User: The target is coenzyme PQQ synthesis protein D (PqqD) from Actinomycetes.

Target sequence: METFLRSELELAVTEYGAVLLDLRDGQYWQLSRTAARVVQALRDGRGRDGAVADLTSHFDVAVERARQDVDTLLDELRSAGLAVR

Starting nanobody, numbered sequentially: QVQLVESGGGLVQAGGSLRLSCAASRRTDSIYTMAWFRQAPGKEREFVAKIEWSDGSTTYGDSVKGRFTISRDKGKNTVYLQMDSLKPEDTAVYYCAATERSRSGLFIRIYGYWGQGTQVTVSS

Computed backbone of the complex, before any changes:
Amino acid sequence: METFLRSELELAVTEYGAVLLDLRDGQYWQLSRTAARVVQALRDGRGRDGAVADLTSHFDVAVERARQDVDTLLDELRSAGLAVR
Amino acid sequence: QVQLVESGGGLVQAGGSLRLSCAASRRTDSIYTMAWFRQAPGKEREFVAKIEWSDGSTTYGDSVKGRFTISRDKGKNTVYLQMDSLKPEDTAVYYCAATERSRSGLFIRIYGYWGQGTQVTVSS
């Protein structure tokens, strides 16, 4: 079952990561470069596996570590009301 | 959830001083920045001061610079606003706000938590 970003989110890529704006209530989020890559993969429809691939491609991390980081971030996005499933 | 509780507001004469406190109900290791804002009747909310939780760096709004001092006590999960040389223009409801970093540190909820506010009234 794939994780999806919630609708009504605006993402702006920055020099240091990204900014995510919740259009429903105006809540503002600052994302690290790692989190920005994961959110972009989800937005592009590449899912968890695409996010893991992005992290291993753009950072010097082992695949198992990248999986753990992605799963942790997905849990945090769900808890913040930014992702479904 | 972080709950913020302000205290220390009241009535004070112009030229006087007042100290506000804002206690966070939970964990300080997730707080990134704490700040004070204020809102006078019929006016937009105004930034007053902020403090970075880790290193204590401070930033002040122009209207309060030199008169107000923000500080924190990490052990008590508390931020303070020392207000000196108070003017009638400082009359407002003062709000505490917090920016929380996620447990992983990968993203930050910018001013996602607010107190209910404490009234400060400065008489001439």
């Amino acid at each position: 079952m794939e994780t999806f970003l919630r609708s009504e989110l605006e993402l702006a890529v920055t020099e240091y990561g990204a900014v995510l704006l919740d259009l429903r209530d105006g809540q503002y989020w600052q994302l690290s470069r790692t989190a920005a890559r994961v959110v972009q993969a989800l937005r592009d429809g590449r899912g968890r596996d695409g996010a893991v691939a992005d992290l291993t491609s753009h950072f010097d991390v082992a695949v198992e570590r990248a999986r753990q980081d992605v799963d942790t971030l997905l849990d945090e996005l769900r808890s913040a009301g930014l992702a479904v499933r | 959830q972080v709950q913020l509780v302000e205290s220390g507001g009241g009535l004070v004469q112009a030229g006087g001083s007042l100290r506000l406190s804002c206690a966070a109900s939970r964990r300080t290791d997730s707080i990134y920045t704490m700040a004070w804002f204020r809102q006078a009747p019929g006016k937009e909310r105004e930034f007053v001061a902020k403090i970075e939780w880790s290193d204590g760096s401070t930033t002040y709004g122009d209207s309060v610079k030199g008169r107000f001092t923000i500080s924190r006590d990490k052990g008590k999960n508390t931020v303070y606003l020392q207000m000196d040389s108070l003017k009638p223009e400082d009359t407002a409801v003062y709000y505490c706000a917090a920016t929380e970093r996620s447990r992983s540190g990968l993203f930050i909820r910018i001013y996602g938590y607010w107190g209910q506010g404490t009234q400060v009234t400065v008489s001439s």

All structures and binding effects here are computed predictions, not measurements.

The first round is Ser102→Thr + Leu106→Met, in the nanobody's CDR3. What happens?

Reply: Ser102 hydrogen-bonds to target Glu76, while Leu106 bonds through its backbone to target Ser32 and rests against Thr34 and Leu73. Predicted binding is greatly improved, making this the template, the best design so far. Thr102 keeps its bond and adds packing against Glu76, Met106 trades one bond to Ser32 for packing, and binder Phe107 reaches target Ala35. A snugger fit probably helps, though either mutation could be responsible.

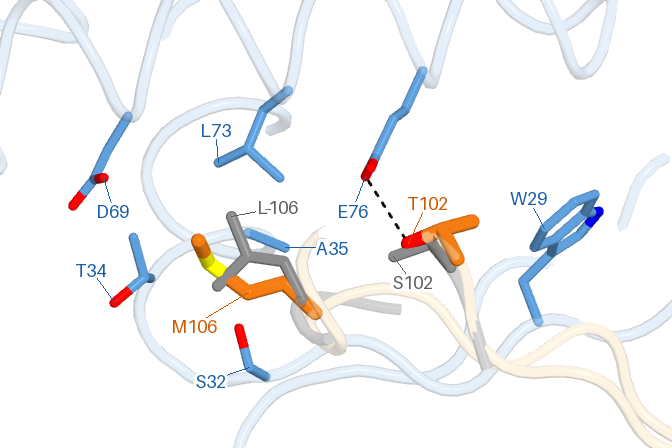
Ser102→Thr + Leu106→Met near target Ser32, Thr34 and Glu76, with old side chains gray, new ones orange and target residues blue. Each close-up shows one of several predicted models, with close polar atoms joined by dashes; some don't hold up in repeat predictions, and the text doesn't count them.

User: What about Phe107→Pro + Gly112→Ser?

Reply: Phe107 sits among target Trp29, Leu31, Ala35, Leu73, Glu76 and Leu77; Gly112 grazes target Gln27. The pair is predicted to be severely damaging. No reliable pose emerges, but proline plausibly underfills this largely hydrophobic patch and constrains the loop. Serine may also contribute.

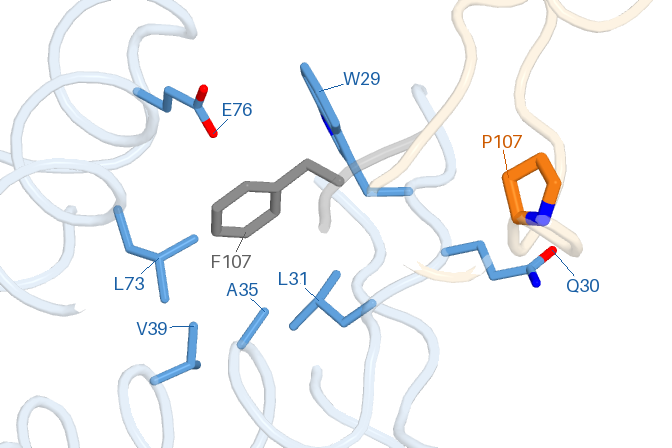
Phe107→Pro overlaid on the template's pose, near target Trp29, Leu31 and Leu73.

User: And Arg103→Pro + Phe107→Leu?

Reply: Arg103's backbone bonds to target Glu76, and Phe107 fills that same patch. Predicted binding is improved, and both mutations enter the template. Pro103 only brushes Glu76, while Leu107 retains the patch except Ala35. Binder Met106 trades packing against target Ser32 for Asp69 and Thr72, and binder Ile110 meets target Trp29. The smaller leucine may let the loop settle, or proline may stiffen it usefully.

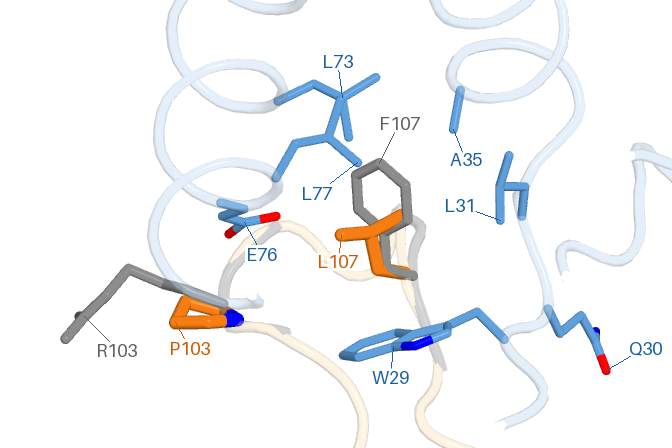
Arg103→Pro + Phe107→Leu near target Trp29, Leu73 and Glu76.

User: What does Arg109→Asn do?

Reply: Arg109 lies against target Gln27 and Trp29. Predicted binding is sharply reduced. Asn109 reaches only Trp29, and binder Ile110 loses its backbone bond to Gln27 and its Trp29 contact. Arginine's length seems to support its neighbor too.

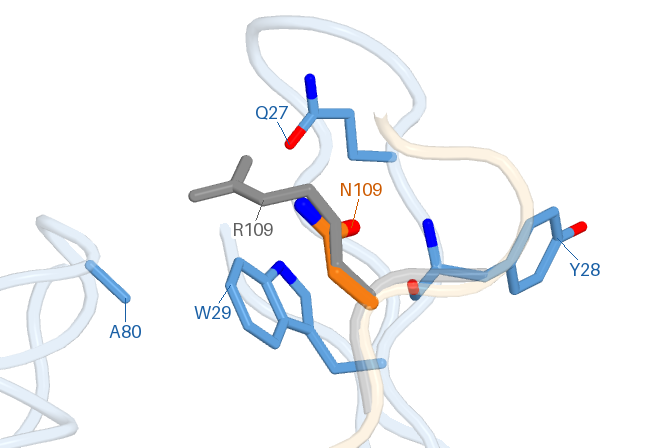
Arg109→Asn near target Gln27, Tyr28 and Trp29.

User: How about Thr99→Ser + Thr102→Ser + Met106→Leu?

Reply: Thr99 has no stable target contact, Thr102 engages target Glu76, and Met106 covers target Thr34, Asp69, Thr72 and Leu73. The combination is predicted to be tolerated, with binding about unchanged, so the template stays. The hydrogen bonds survive, but Ser102 stops packing against Glu76, and Leu106 misses Asp69 and Thr72. Either these contacts matter little or Ser99 offsets their loss.

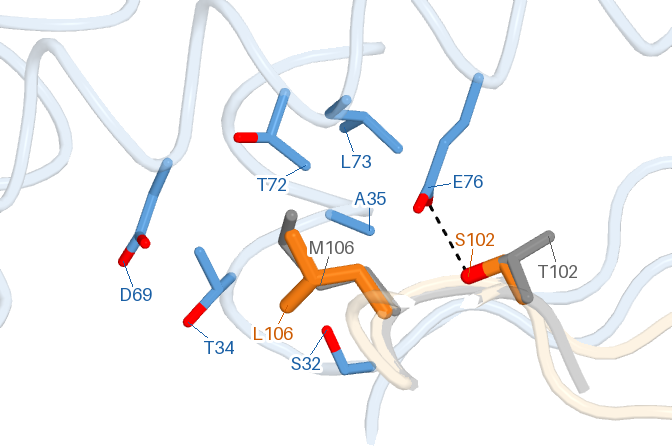
Thr102→Ser + Met106→Leu near target Asp69, Thr72 and Glu76.

User: And Leu107→His + Ile110→Val?

Reply: Leu107 occupies the hydrophobic patch. Ile110 bonds through its backbone to target Gln27 and Tyr28 and touches Tyr28, Trp29 and Gln30. Predicted binding is greatly reduced, with no dependable pose. Burying a polar histidine may be costly, though valine could contribute.

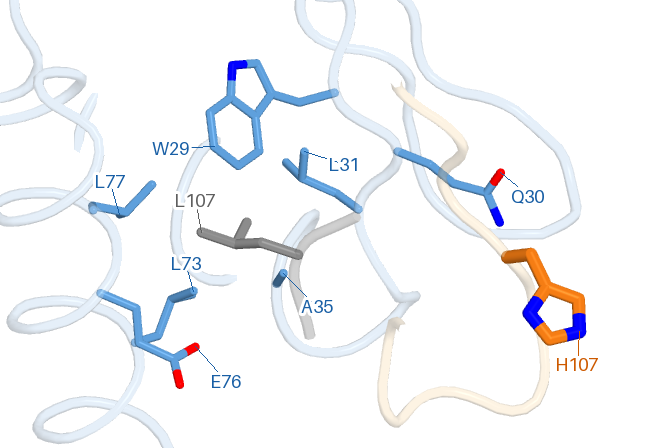
Leu107→His overlaid on the template's pose, near target Trp29, Leu31 and Leu77.

User: What about Leu107→Met + Ile110→Pro?

Reply: Leu107 holds the patch, and Ile110 the target strand around Tyr28. This round is predicted to be damaging. Met107 preserves leucine's contacts, but Pro110 loses the backbone bonds, and binder Ile108 stops packing against target Gln30. Proline has no amide hydrogen to donate, so broken strand pairing is a plausible cause, though neither mutation is isolated.

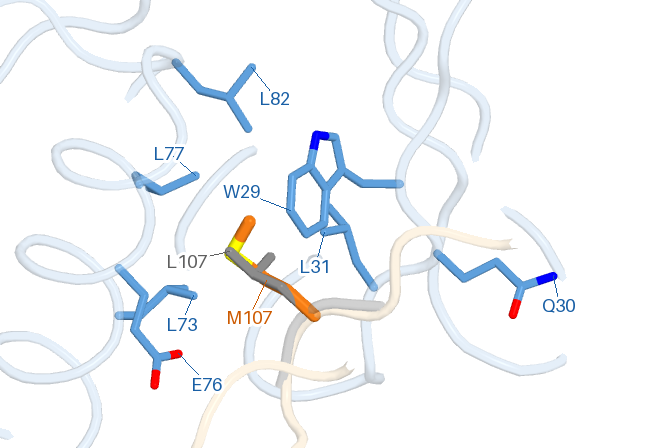
Leu107→Met near target Trp29, Leu31 and Leu73.

User: And Leu107→Lys + Gly112→Ala?

Reply: Leu107 nestles in the patch, while Gly112 hardly reaches target Gln27. Predicted binding is much reduced, and the nanobody cannot be placed with confidence. A charge among nonpolar residues is the probable problem, although alanine's effect is not isolated.

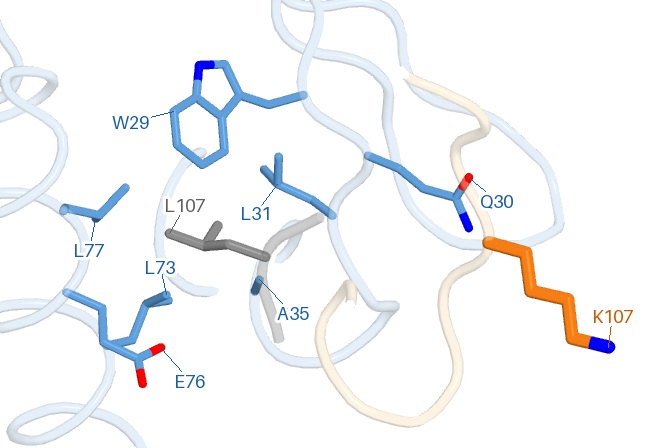
Leu107→Lys overlaid on the template's pose, near target Leu31, Leu73 and Glu76.

User: What comes of Thr33→Asp + Asp55→Gly + Arg101→Ile?

Reply: These binder residues, in CDR1, CDR2 and CDR3 respectively, make no lasting target contact. Together the mutations are predicted to be advantageous, and they join the template. The new residues also lack steady partners, so contacts do not explain the gain.

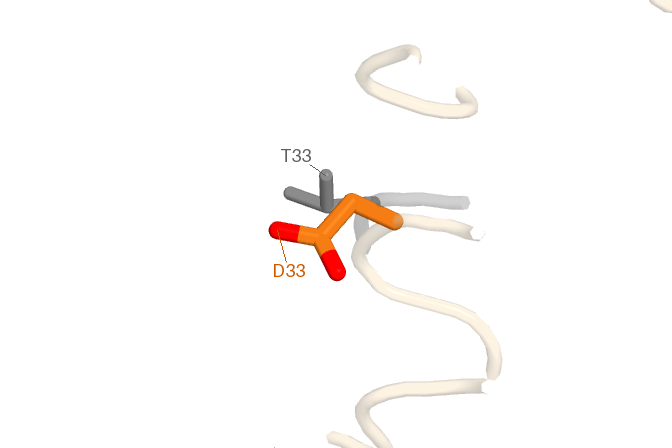
Thr33→Asp, with no target residue close enough to draw.

User: How about Leu107→Ile + Ile110→Leu?

Reply: Leu107 fills the patch, and Ile110 pairs with the target strand, leaning on Tyr28 and Gln30. The swap is predicted to be highly damaging. The nanobody shifts, and both new residues merely graze target Gln30. Since leucine and isoleucine differ only in branching, shape appears to matter at one or both positions.

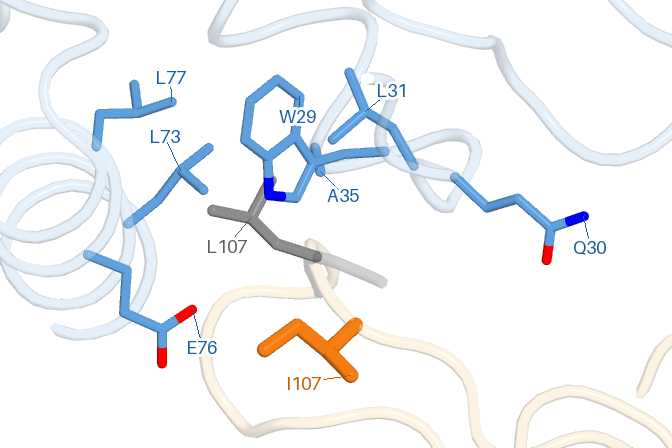
Leu107→Ile with target Trp29, Gln30, Leu31 and Leu73.

User: And Thr99→Ser alone?

Reply: Thr99, early in CDR3, has no steady partner on the target. Predicted binding is improved, and the template takes Ser99. Serine also lacks a partner, so the effect may be indirect, perhaps through loop shape. That would fit its having offset losses in the fifth round.

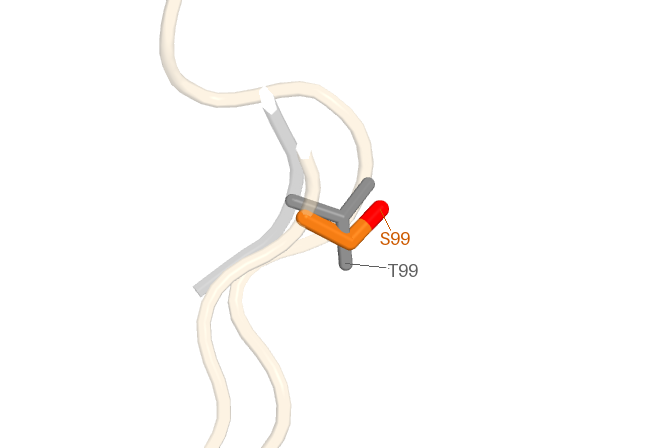
Thr99→Ser, with no target residue near enough to show.

User: What does Ser104→Asn do?

Reply: Ser104 hydrogen-bonds to target Glu76 through both backbone and side chain. Predicted binding is reduced. Asn104 keeps both bonds and touches target Thr72, but binder Met106 loses target Thr34. The extra bulk may nudge the loop out of place.

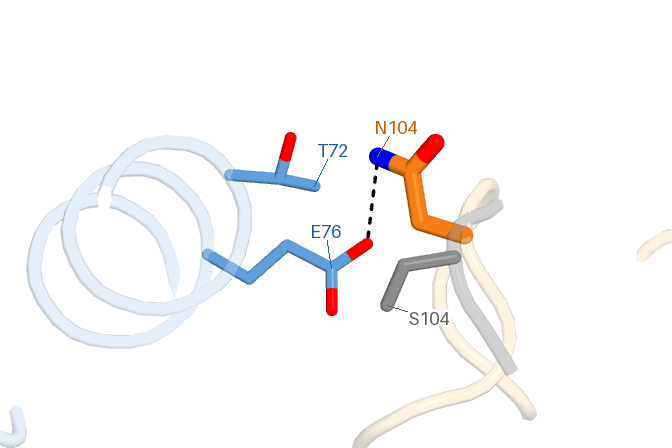
Ser104→Asn near target Thr72 and Glu76.

User: What about Thr102→Ser + Leu107→Phe + Ile110→Thr?

Reply: Thr102 bonds to and rests against target Glu76, Leu107 sits in the patch, and Ile110 lies on target Tyr28 and Gln30. The trio is predicted to be damaging. Phe107 additionally reaches target Ala80, but Ser102 keeps only its hydrogen bond. Thr110 exchanges packing against Gln30 for a hydrogen bond, and binder Ile108 also loses its packing there. The new contacts may not repay the lost ones, though no single mutation can be blamed.

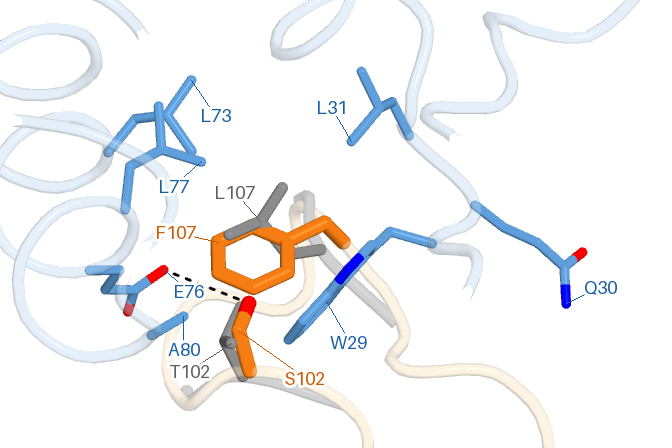
Thr102→Ser + Leu107→Phe near target Trp29, Glu76 and Ala80.

User: And Ser104→Arg?

Reply: Ser104 makes its two bonds to target Glu76. With arginine, predicted binding is reduced. Arg104 lies against target Thr72 and forms neither bond, while binder Met106 again loses target Thr34. As with asparagine, size seems to be the trouble, despite a charge that complements glutamate.

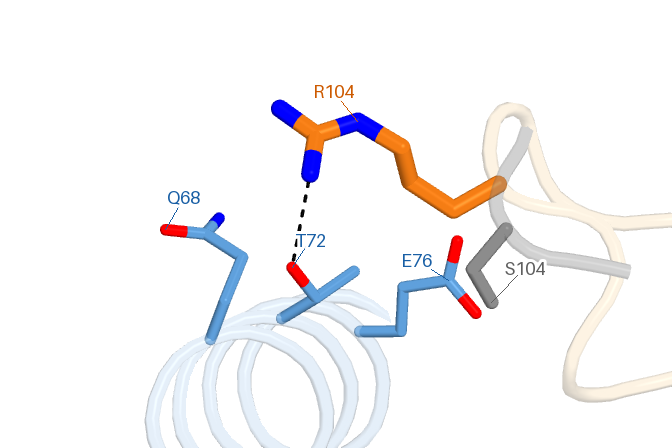
Ser104→Arg near target Gln68, Thr72 and Glu76.

User: What comes of Arg109→Pro?

Reply: Arg109 stretches along target Gln27 and Trp29. The mutation is predicted to be severely damaging, leaving no trustworthy pose. Proline removes the long side chain and probably distorts the segment that pairs with the target strand.

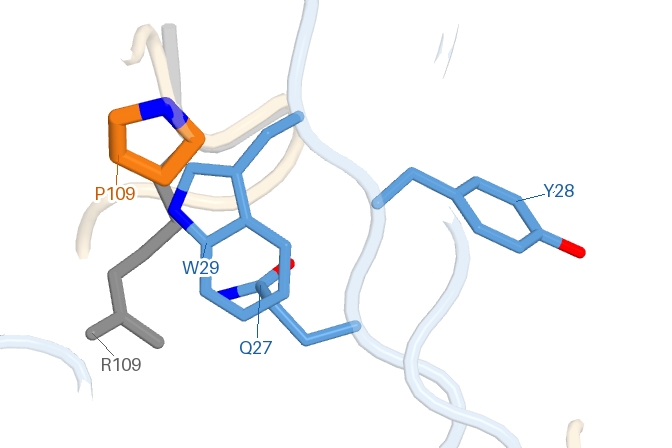
Arg109→Pro with target Gln27, Tyr28 and Trp29.

User: How about Pro103→Tyr + Ile108→Gln?

Reply: Pro103 skims target Glu76, while Ile108 pairs backbones with target Gln30 and packs against it. Predicted binding is greatly reduced. The pose shifts: Tyr103 meets target Tyr16, Gln108 keeps only the backbone bond, and binder Leu107 trades target Leu73 for Leu82. The bulky tyrosine, the polar glutamine or both may unseat the loop.

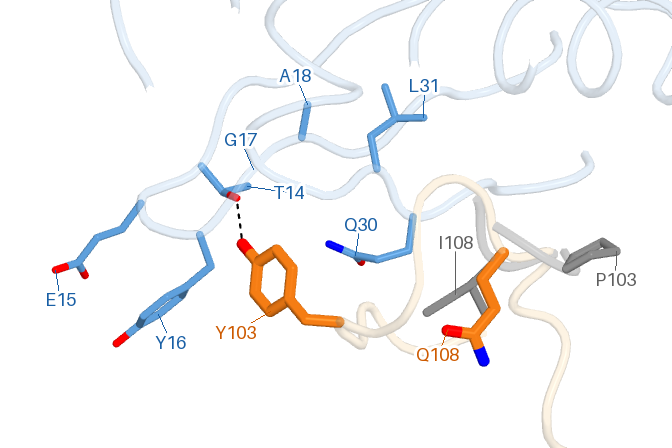
Pro103→Tyr + Ile108→Gln near target Tyr16, Gln30 and Leu31.

User: Which design is best overall, and what does this target want from a binder?

Reply: The best design carries Thr33→Asp + Asp55→Gly + Thr99→Ser + Arg101→Ile + Ser102→Thr + Arg103→Pro + Leu106→Met + Phe107→Leu. Its predicted binding is greatly improved over the start, and its interface is modelled with confidence.

Final sequence: QVQLVESGGGLVQAGGSLRLSCAASRRTDSIYDMAWFRQAPGKEREFVAKIEWSGGSTTYGDSVKGRFTISRDKGKNTVYLQMDSLKPEDTAVYYCAASEITPSGMLIRIYGYWGQGTQVTVSS

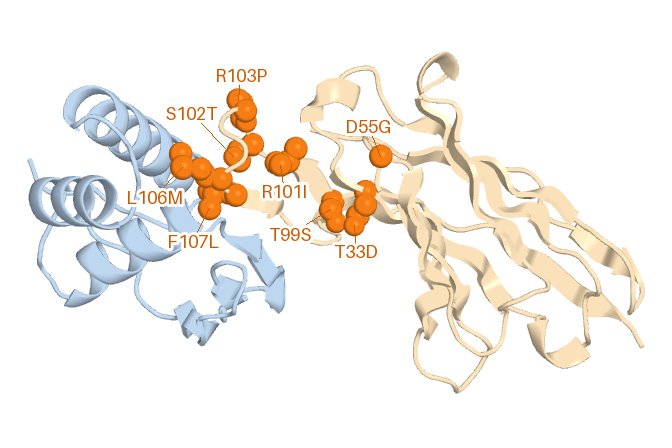
The final complex, with the target pale blue, the binder pale orange and side chains that differ from the start as orange spheres.

The predictions favor a CDR3 whose backbone, at positions 106, 108 and 110, pairs with target Ser32, Gln30 and Tyr28. Along it they favor methionine at 106 reaching the target helices, leucine at 107 in the hydrophobic patch, isoleucines at 108 and 110, and a long arginine at 109 against target Gln27 and Trp29. Small hydroxyl side chains, Thr102 and Ser104, suit target Glu76, and residues without steady contact, such as Ser99, can help too.

They disfavor larger side chains at 104 and asparagine or proline at 109. From combined mutations only, they also argue against proline at 107 or 110, polar or charged residues at 107, swapped branching at 107 and 110, and a bulky 103 paired with a polar 108.